The binder covers a mostly helical surface of YhaV, a bacterial toxin. A hydrophobic patch lies where the target's helices meet its strands, and beside it runs a stretch of polar and charged side chains.

Target sequence: MHNQAMEINGWTLLAHPLILQQIQALTDQVVLLRRKDPAGYKSKNATKRLAAINKLMFDVIPQDPARVEFGQGDTLGGEFSHWFRAKFFQQYRLFFRYNLKSRIIIYAWVNDDKELRAYESKTDAYRMFRKMLKSGEPPDNWQALCEASGKVAAEELP

Starting binder, an 85-residue miniprotein: MKDYEGMSSSKIFSILLSLFLELQIDFDNGNPDEYKEDLKELLSAFKIFVNTKKPNESYVDYSFYGSFYKLAKIFIEDLEEALKQ

The predicted pose of the binder on its target:
């Protein structure tokens, strides 16, 4: 069955609560920045990151999530080579998975400035996400990840 | 007027946000009169976005709609202010 309004380029997009909460917080930050500096907020780091993340999630990645530049190889560890990431602004990584059979992309997590403050900011995004995967949040198992990132929309939508 | 029919709310918003930031840079650095029609088109598109609910929206559209709506409202205010000049 063809589901045009629920897809981008034939991909069903899901998002884990971790990245949903991050995007909501980033949005609130942009709104606050505008309140404080209406003339300057559009050029602030938070506003640029929000735009870059939106473009990656809803345009760039759904064009072809299998592109070579999204592969991280064994940087997360060999057991996690099925995780991918999109880089933006040199130091930020948006982590995702996709499944070719089901045509599902799941966005899970993006690092931010808080994760980059420590001495080890050069590798901290991968190290942090690896620790998160080992702790089970987000789940590494595909079925568990799908369930955590939202049920099939047709079952639960109002 | 651009045709957004058949696009998800998430895709539409990503296009509008990119145009907004790009146009703002041009407006701030250049001649505002040269971009006035582009500002009017973008304002109209954001107004349609906030006043239109699309059927069959994906889970991602539902999850991000609150964020899209907050941002679109402040961008409408910015565009209306810019067009007063």
């Amino acid at each position: 069955m063809h589901n045009q309004a629920m897809e981008i380029n034939g991909w069903t997009l899901l998002a884990h609560p971790l990245i949903l909460q991050q995007i909501q917080a980033l949005t609130d930050q942009v709104v606050l920045l505008r309140r404080k500096d209406p003339a300057g907020y559009k050029s602030k780091n938070a506003t640029k990151r929000l735009a870059a993340i939106n473009k990656l999630m809803f345009d760039v990645i759904p064009q072809d999530p299998a592109r070579v530049e999204f592969g991280q190889g064994d940087t997360l560890g060999g057991e996690f080579s099925h995780w991918f990431r999109a880089k933006f602004f040199q130091q930020y990584r948006l982590f995702f998975r996709y499944n070719l059979k089901s045509r599902i992309i799941i966005y899970a997590w993006v690092n931010d400035d808080k994760e980059l403050r420590a001495y080890e900011s050069k590798t901290d995004a991968y190290r942090m996400f690896r620790k998160m995967l080992k702790s089970g949040e987000p789940p590494d198992n595909w079925q568990a990840l799908c369930e955590a990132s939202g049920k099939v929309a047709a079952e639960e939508l109002p | 007027m651009k045709d957004y029919e058949g696009m998800s709310s998430s895709k539409i918003f990503s296009i509008l946000l990119s145009l907004f930031l790009e146009l703002q840079i041009d407006f701030d650095n250049g001649n505002p009169d040269e971009y006035k029609e582009d500002l009017k088109e973008l304002l109209s598109a954001f107004k349609i976005f906030v006043n239109t609910k699309k059927p069959n929206e994906s889970y991602v559209d539902y999850s991000f709609y609150g964020s899209f709506y907050k941002l679109a409202k402040i961008f409408i205010e910015d565009l209306e202010e810019a067009l007063k000049q």

The binder's third helix sets F64 and F68 against the target's F58 and runs along target T27 toward R34 and Y41. Its first helix reaches from target I8 and D59 to K42. All structures and changes in binding described here are computed, and none is confirmed by measurement. Every substitution is in the binder, and each trial is made on, and compared with, the best design so far, called the incumbent.

Trial 1 makes L17I, F20L, P55L and F64W, and predicted binding is reduced. F64 sat among target A15, L20, I23, M57 and F58. The larger tryptophan keeps part of that site but trades L20 and I23 for M6, L13, L14 and Y107 as the binder shifts. I17 moves from target A51 and N54 to F58, L20 on the binder loses target K42, and position 55 stays out of contact. Poorer fit at 64 or 20 could be responsible.

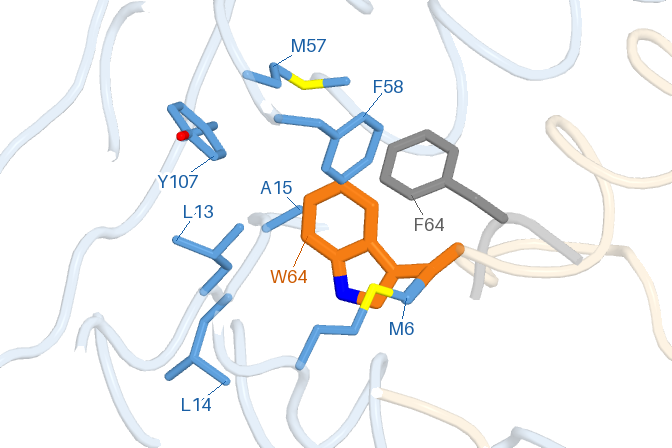
F64W beside target M6, L13, L14, A15, M57, F58 and Y107, with the old side chain gray, the new one orange and target residues blue. Here and below, any dashes link polar atoms that lie close in one sampled model; the text follows the consensus of the predictions, so the two can differ.

Trial 2, with F68L and F75L, is predicted to bind far worse. F68 lay against target F58, and F75 against target Y41. With both rings gone, no reliable binding arrangement emerges. Leucine is still hydrophobic, so the size or flat face of at least one ring may matter.

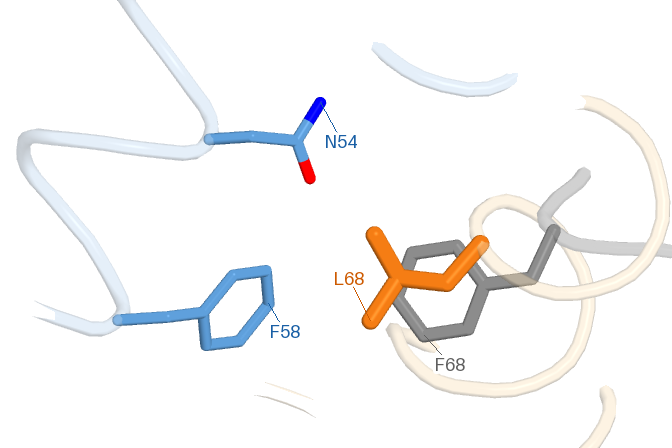
F68L near target N54 and F58.

In trial 3, Q24E, E57K, F64I and L71V are predicted to impair binding severely, and the binder cannot be placed with confidence. Q24 had rested on target K42, while E57 only grazed the target. F64 filled the hydrophobic patch, and L71 met target T27, V30 and L50. Smaller, β-branched side chains could underfill both sites and are also less comfortable in a helix.

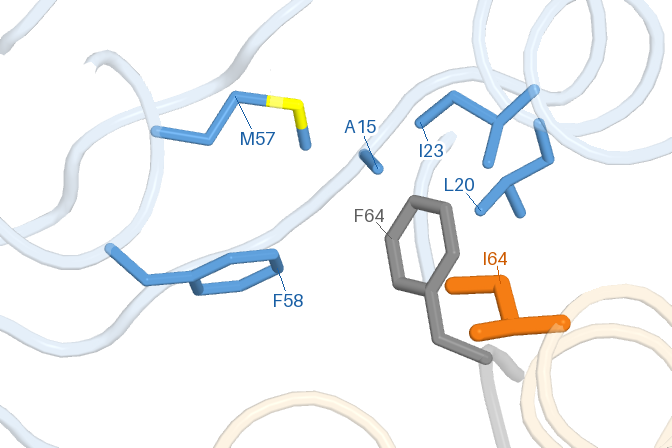
F64I with target A15, L20, I23, M57 and F58.

Trial 4 combines E57T, S58I, Y59V and D78W. Predicted affinity is much lower, with no dependable model of the complex. The three loop residues made only glancing contacts, but D78 formed salt bridges with target R34 and K42 and a hydrogen bond with Y41. Tryptophan brings bulk and no negative charge to that site, making it a likely contributor.

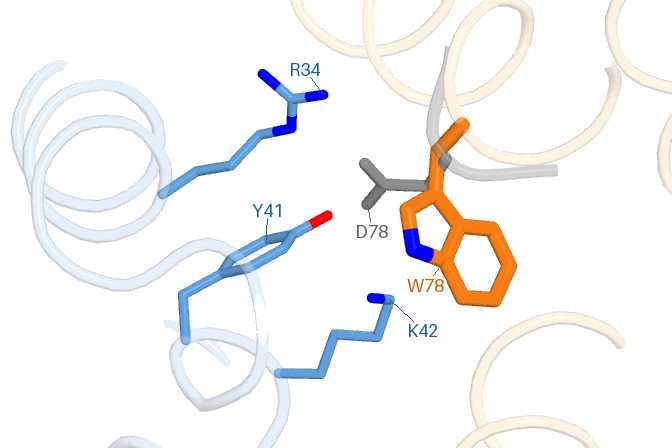
D78W with target R34, Y41 and K42, the variant overlaid on the earlier design's pose.

Trial 5 introduces S10G and L21Y, and predicted binding is improved. L21 lay against target K42 and T47. The tyrosine rests on target A51 and hydrogen-bonds to the backbone of K42, pairing a nonpolar ring with a polar tip. G10 only brushes target F58, which the serine had pressed against, and the binder repositions, taking S14 away from target N54. The tyrosine is a plausible source of the gain, though it is not tested alone. Both substitutions are carried forward in the new incumbent.

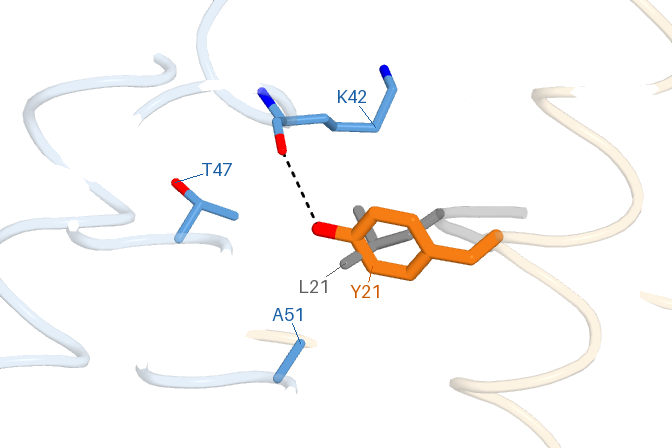
L21Y with target K42, T47 and A51.

With G10A, S18A, Y59K and Y65K, trial 6 is predicted to bind much worse. A10 settles against target M6, A18 loses a faint contact with target K55, and K59 gives up the tyrosine's contact with target N3. Position 65 remains marginal. The binder also moves, breaking Y21's hydrogen bond and parting L71 from target V30, so the cost may lie in how the whole binder sits.

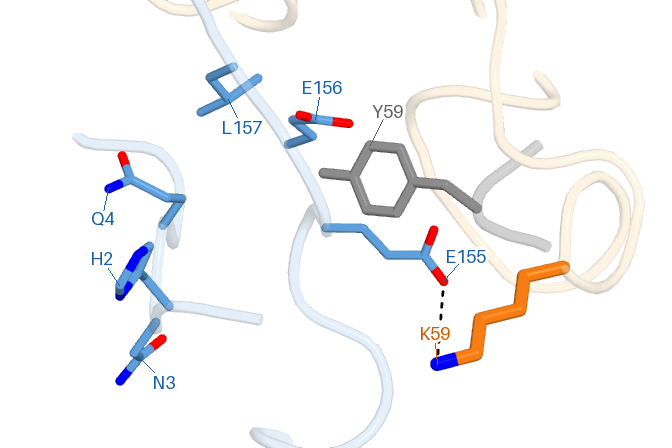
Y59K near target H2, N3, Q4, E155, E156 and L157.

Trial 7 makes S9E, K11S, K53R and Y59H, and predicted binding is greatly reduced. K11 lay along target I8 and formed a salt bridge with D59, and a short, neutral serine does neither. E9, R53 and H59 only skim the target's N-terminus, while binder F13, L17 and F20 lose contacts in a shifted complex. Every replacement of Y59 accompanies a large drop, but always alongside other substitutions.

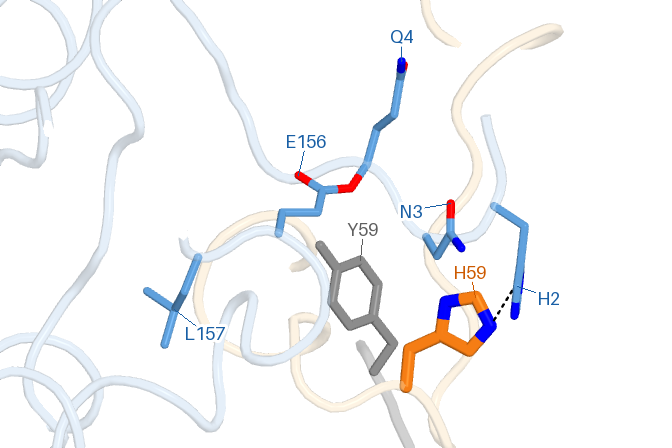
Y59H near target H2, N3, Q4, E156 and L157.

Trial 8 pairs F13W with S14M and leaves predicted binding essentially unchanged. Where F13 rested on target N54, the tryptophan hydrogen-bonds to it and reaches F58. M14 lies against target F58 and D59, which the serine hardly reached. However, the binder shifts, losing the K11 salt bridge, the Y21 hydrogen bond and L17's contact with target A51. Gains and losses seem to cancel, and the incumbent stays.

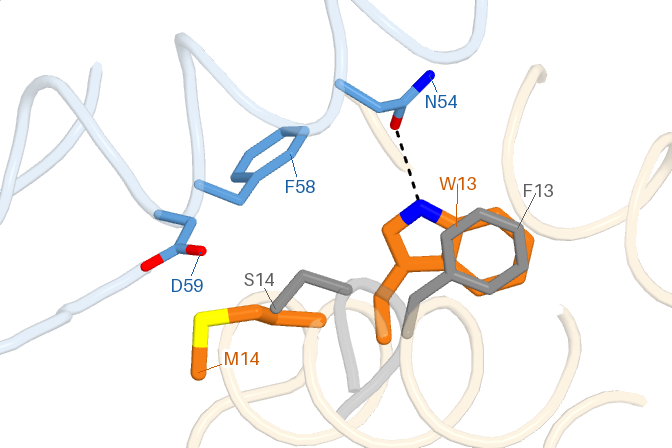
S14M and F13W with target N54, F58 and D59.

F20Q and D78A, in trial 9, are predicted to impair binding sharply. No trustworthy complex is obtained. Both original residues engaged target K42, F20 with its ring and D78 with its charge, and D78 also held target R34 and Y41. Weakening both contacts with that lysine could explain the drop.

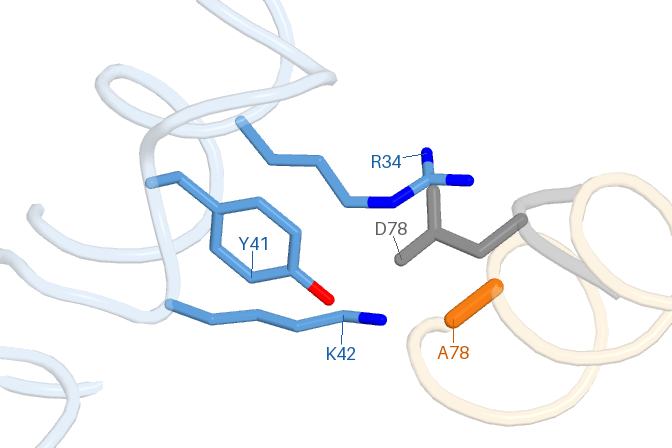
D78A with target R34, Y41 and K42.

Trial 10 brings Q24L, Y65E, S67A and D78N. Predicted affinity is far lower, and the binder's position is uncertain. Asparagine keeps roughly the shape of D78 without its charge, and alanine cannot repeat S67's hydrogen bond to target T27. Q24's contact with target K42 and Y65's faint one with N3 are also at stake. The result fits a need for charge at 78 without isolating it.

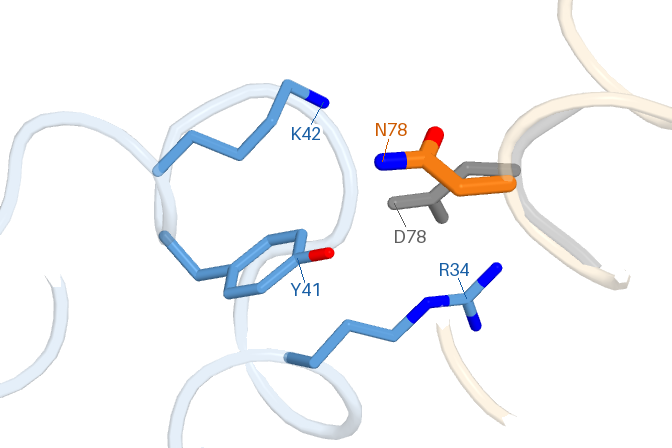
D78N with target R34, Y41 and K42, the variant superimposed on the earlier design's pose.

In trial 11, F75Y and E77L leave predicted binding about the same. L77 replaces a salt bridge to target R34 with nonpolar contact on the same residue, and Y75 meets target Y41 more lightly than the phenylalanine did. The binder shifts and loses contacts at K11, L17 and Y21, as in trial 8. The charge at 77 appears dispensable here, with D78 still present. Neither substitution is kept.

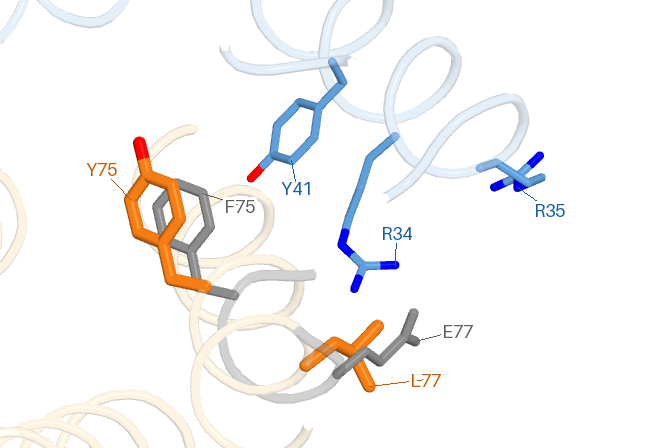
E77L and F75Y with target R34, R35 and Y41.

Trial 12, carrying P55Q, V60T, K70V and L71Q, is predicted to bind worse. Positions 55 and 60 make no lasting contact before or after. V70 still touches target T27 but cannot form the lysine's salt bridge with D28. Q71 keeps target L50 and gains a hydrogen bond to N54, while leaving T27 and V30. That bond, and new contacts from binder F13 and S14, apparently do not repay these losses and that of the K11 salt bridge.

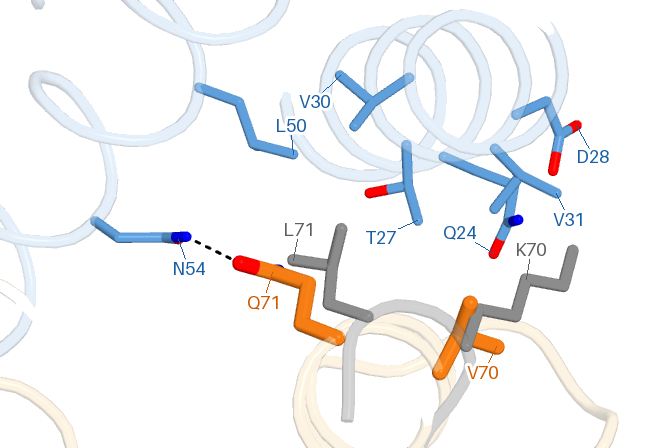
L71Q and K70V with target Q24, T27, D28, V30, V31, L50 and N54.

Trial 13 makes F20I and Y62F, and predicted affinity is lower. I20 loses target K42, as leucine did in trial 1, while position 62 stays at the fringe with either ring. The K11 salt bridge and Y21 hydrogen bond disappear too, but their loss was tolerated in trials 8 and 11. This suggests that the phenylalanine at 20 is useful, perhaps as a broad surface for the lysine's aliphatic chain.

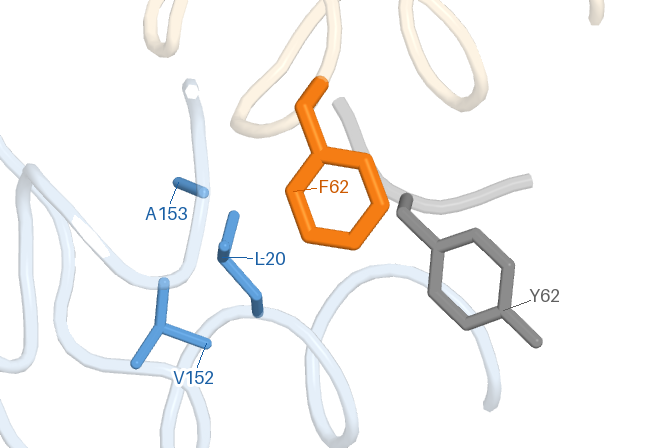
Y62F with target L20, V152 and A153, the old binder overlaid on the new pose.

E77D and D78S make up trial 14, where predicted binding is heavily reduced and no credible placement is found. One acid facing target R34 is shortened, and the other, which also engaged Y41 and K42, is removed. Since trial 11 tolerated losing the charge at 77, D78S is the stronger suspect.

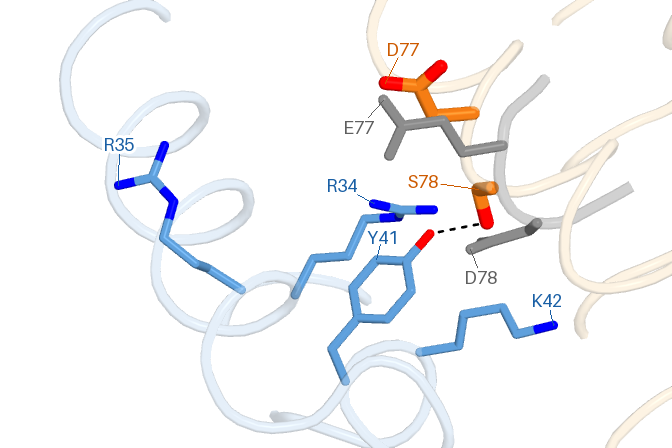
D78S and E77D with target R34, R35, Y41 and K42.

Trial 15 tests K11M and D61E, which are predicted to impair binding. Methionine preserves the contact with target I8 but has no charge for D59, and position 61 just brushes target Q24 either way. As the binder moves, F13 leaves target N54 and I74 leaves V31. The missing salt bridge may contribute, although other variants lose it without a net cost.

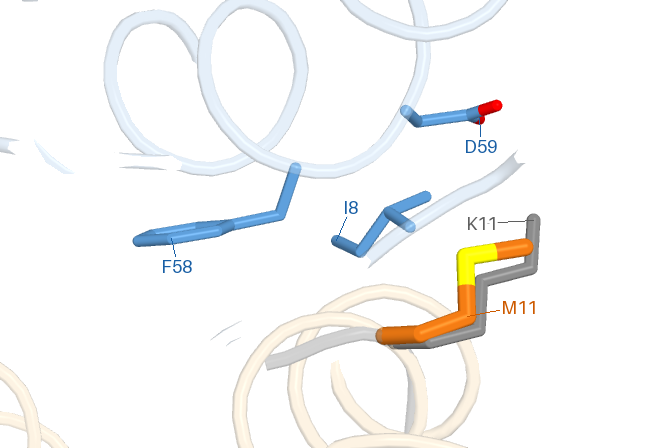
K11M with target I8, F58 and D59.

With S8Q and I74Y in trial 16, predicted affinity is much lower and the complex cannot be modelled reliably. S8 was peripheral, near target E7 and I8, whereas I74 nestled among target V31, R34 and Y41. A tyrosine may be too large for that space and could disturb the neighboring contacts of D78.

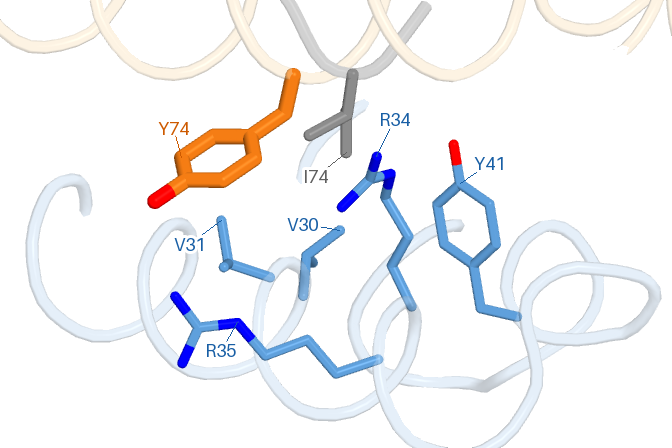
I74Y with target V30, V31, R34, R35 and Y41.

Trial 17 combines L17E, I25V, K40E and A72S, and predicted binding is greatly improved. E17 keeps the leucine's contact with target A51 but not with N54, and the other three positions make no persistent target contact. The binder shifts, Y21 exchanges its hydrogen bond for packing against target K42, and F13 and I74 leave target N54 and V31. These contacts do not explain so large a gain. Added negative charge might suit this lysine-bearing surface, or the binder's own packing might change. All four substitutions are carried forward.

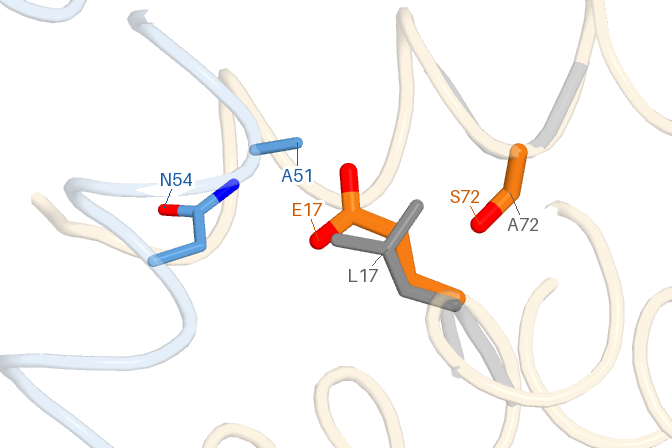
L17E and A72S with target A51 and N54.

The trial 17 design is the best overall. It carries S10G, L17E, L21Y, I25V, K40E and A72S, has a confidently modelled interface, and is predicted to bind far better than the starting design.

Final binder: MKDYEGMSSGKIFSILESLFYELQVDFDNGNPDEYKEDLEELLSAFKIFVNTKKPNESYVDYSFYGSFYKLSKIFIEDLEEALKQ

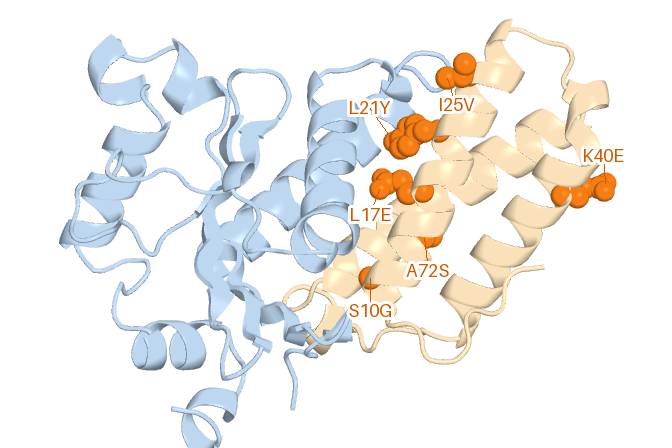
The whole final complex, with the target pale blue, the binder pale orange and the side chains that differ from the start as orange spheres.

The predictions favor a third helix that matches both the hydrophobic and the charged parts of this surface, though no substitution is tested alone. That means phenylalanine at binder positions 64 and 68 around target F58, leucine at 71 against target V30 and L50, and a compact hydrophobic residue at 74. The most consistent signal is for aspartate at 78, between target R34, Y41 and K42. S67 and K70 provide polar partners for target T27 and D28, while 75 tolerates tyrosine and 77 leucine when changed together.

On the first helix, the predictions favor aromatic residues at 20 and 21 beside target K42, and lysine at 11 by target I8 and D59. Glutamate at 17 belongs to the best combination. They argue against removing the charge at 78, resizing the ring at 64, swapping the interface phenylalanines for aliphatic residues, adding bulk at 74 or replacing Y59. Extra contacts alone do not ensure better predicted binding, since a local gain often comes with a shift that costs contacts elsewhere.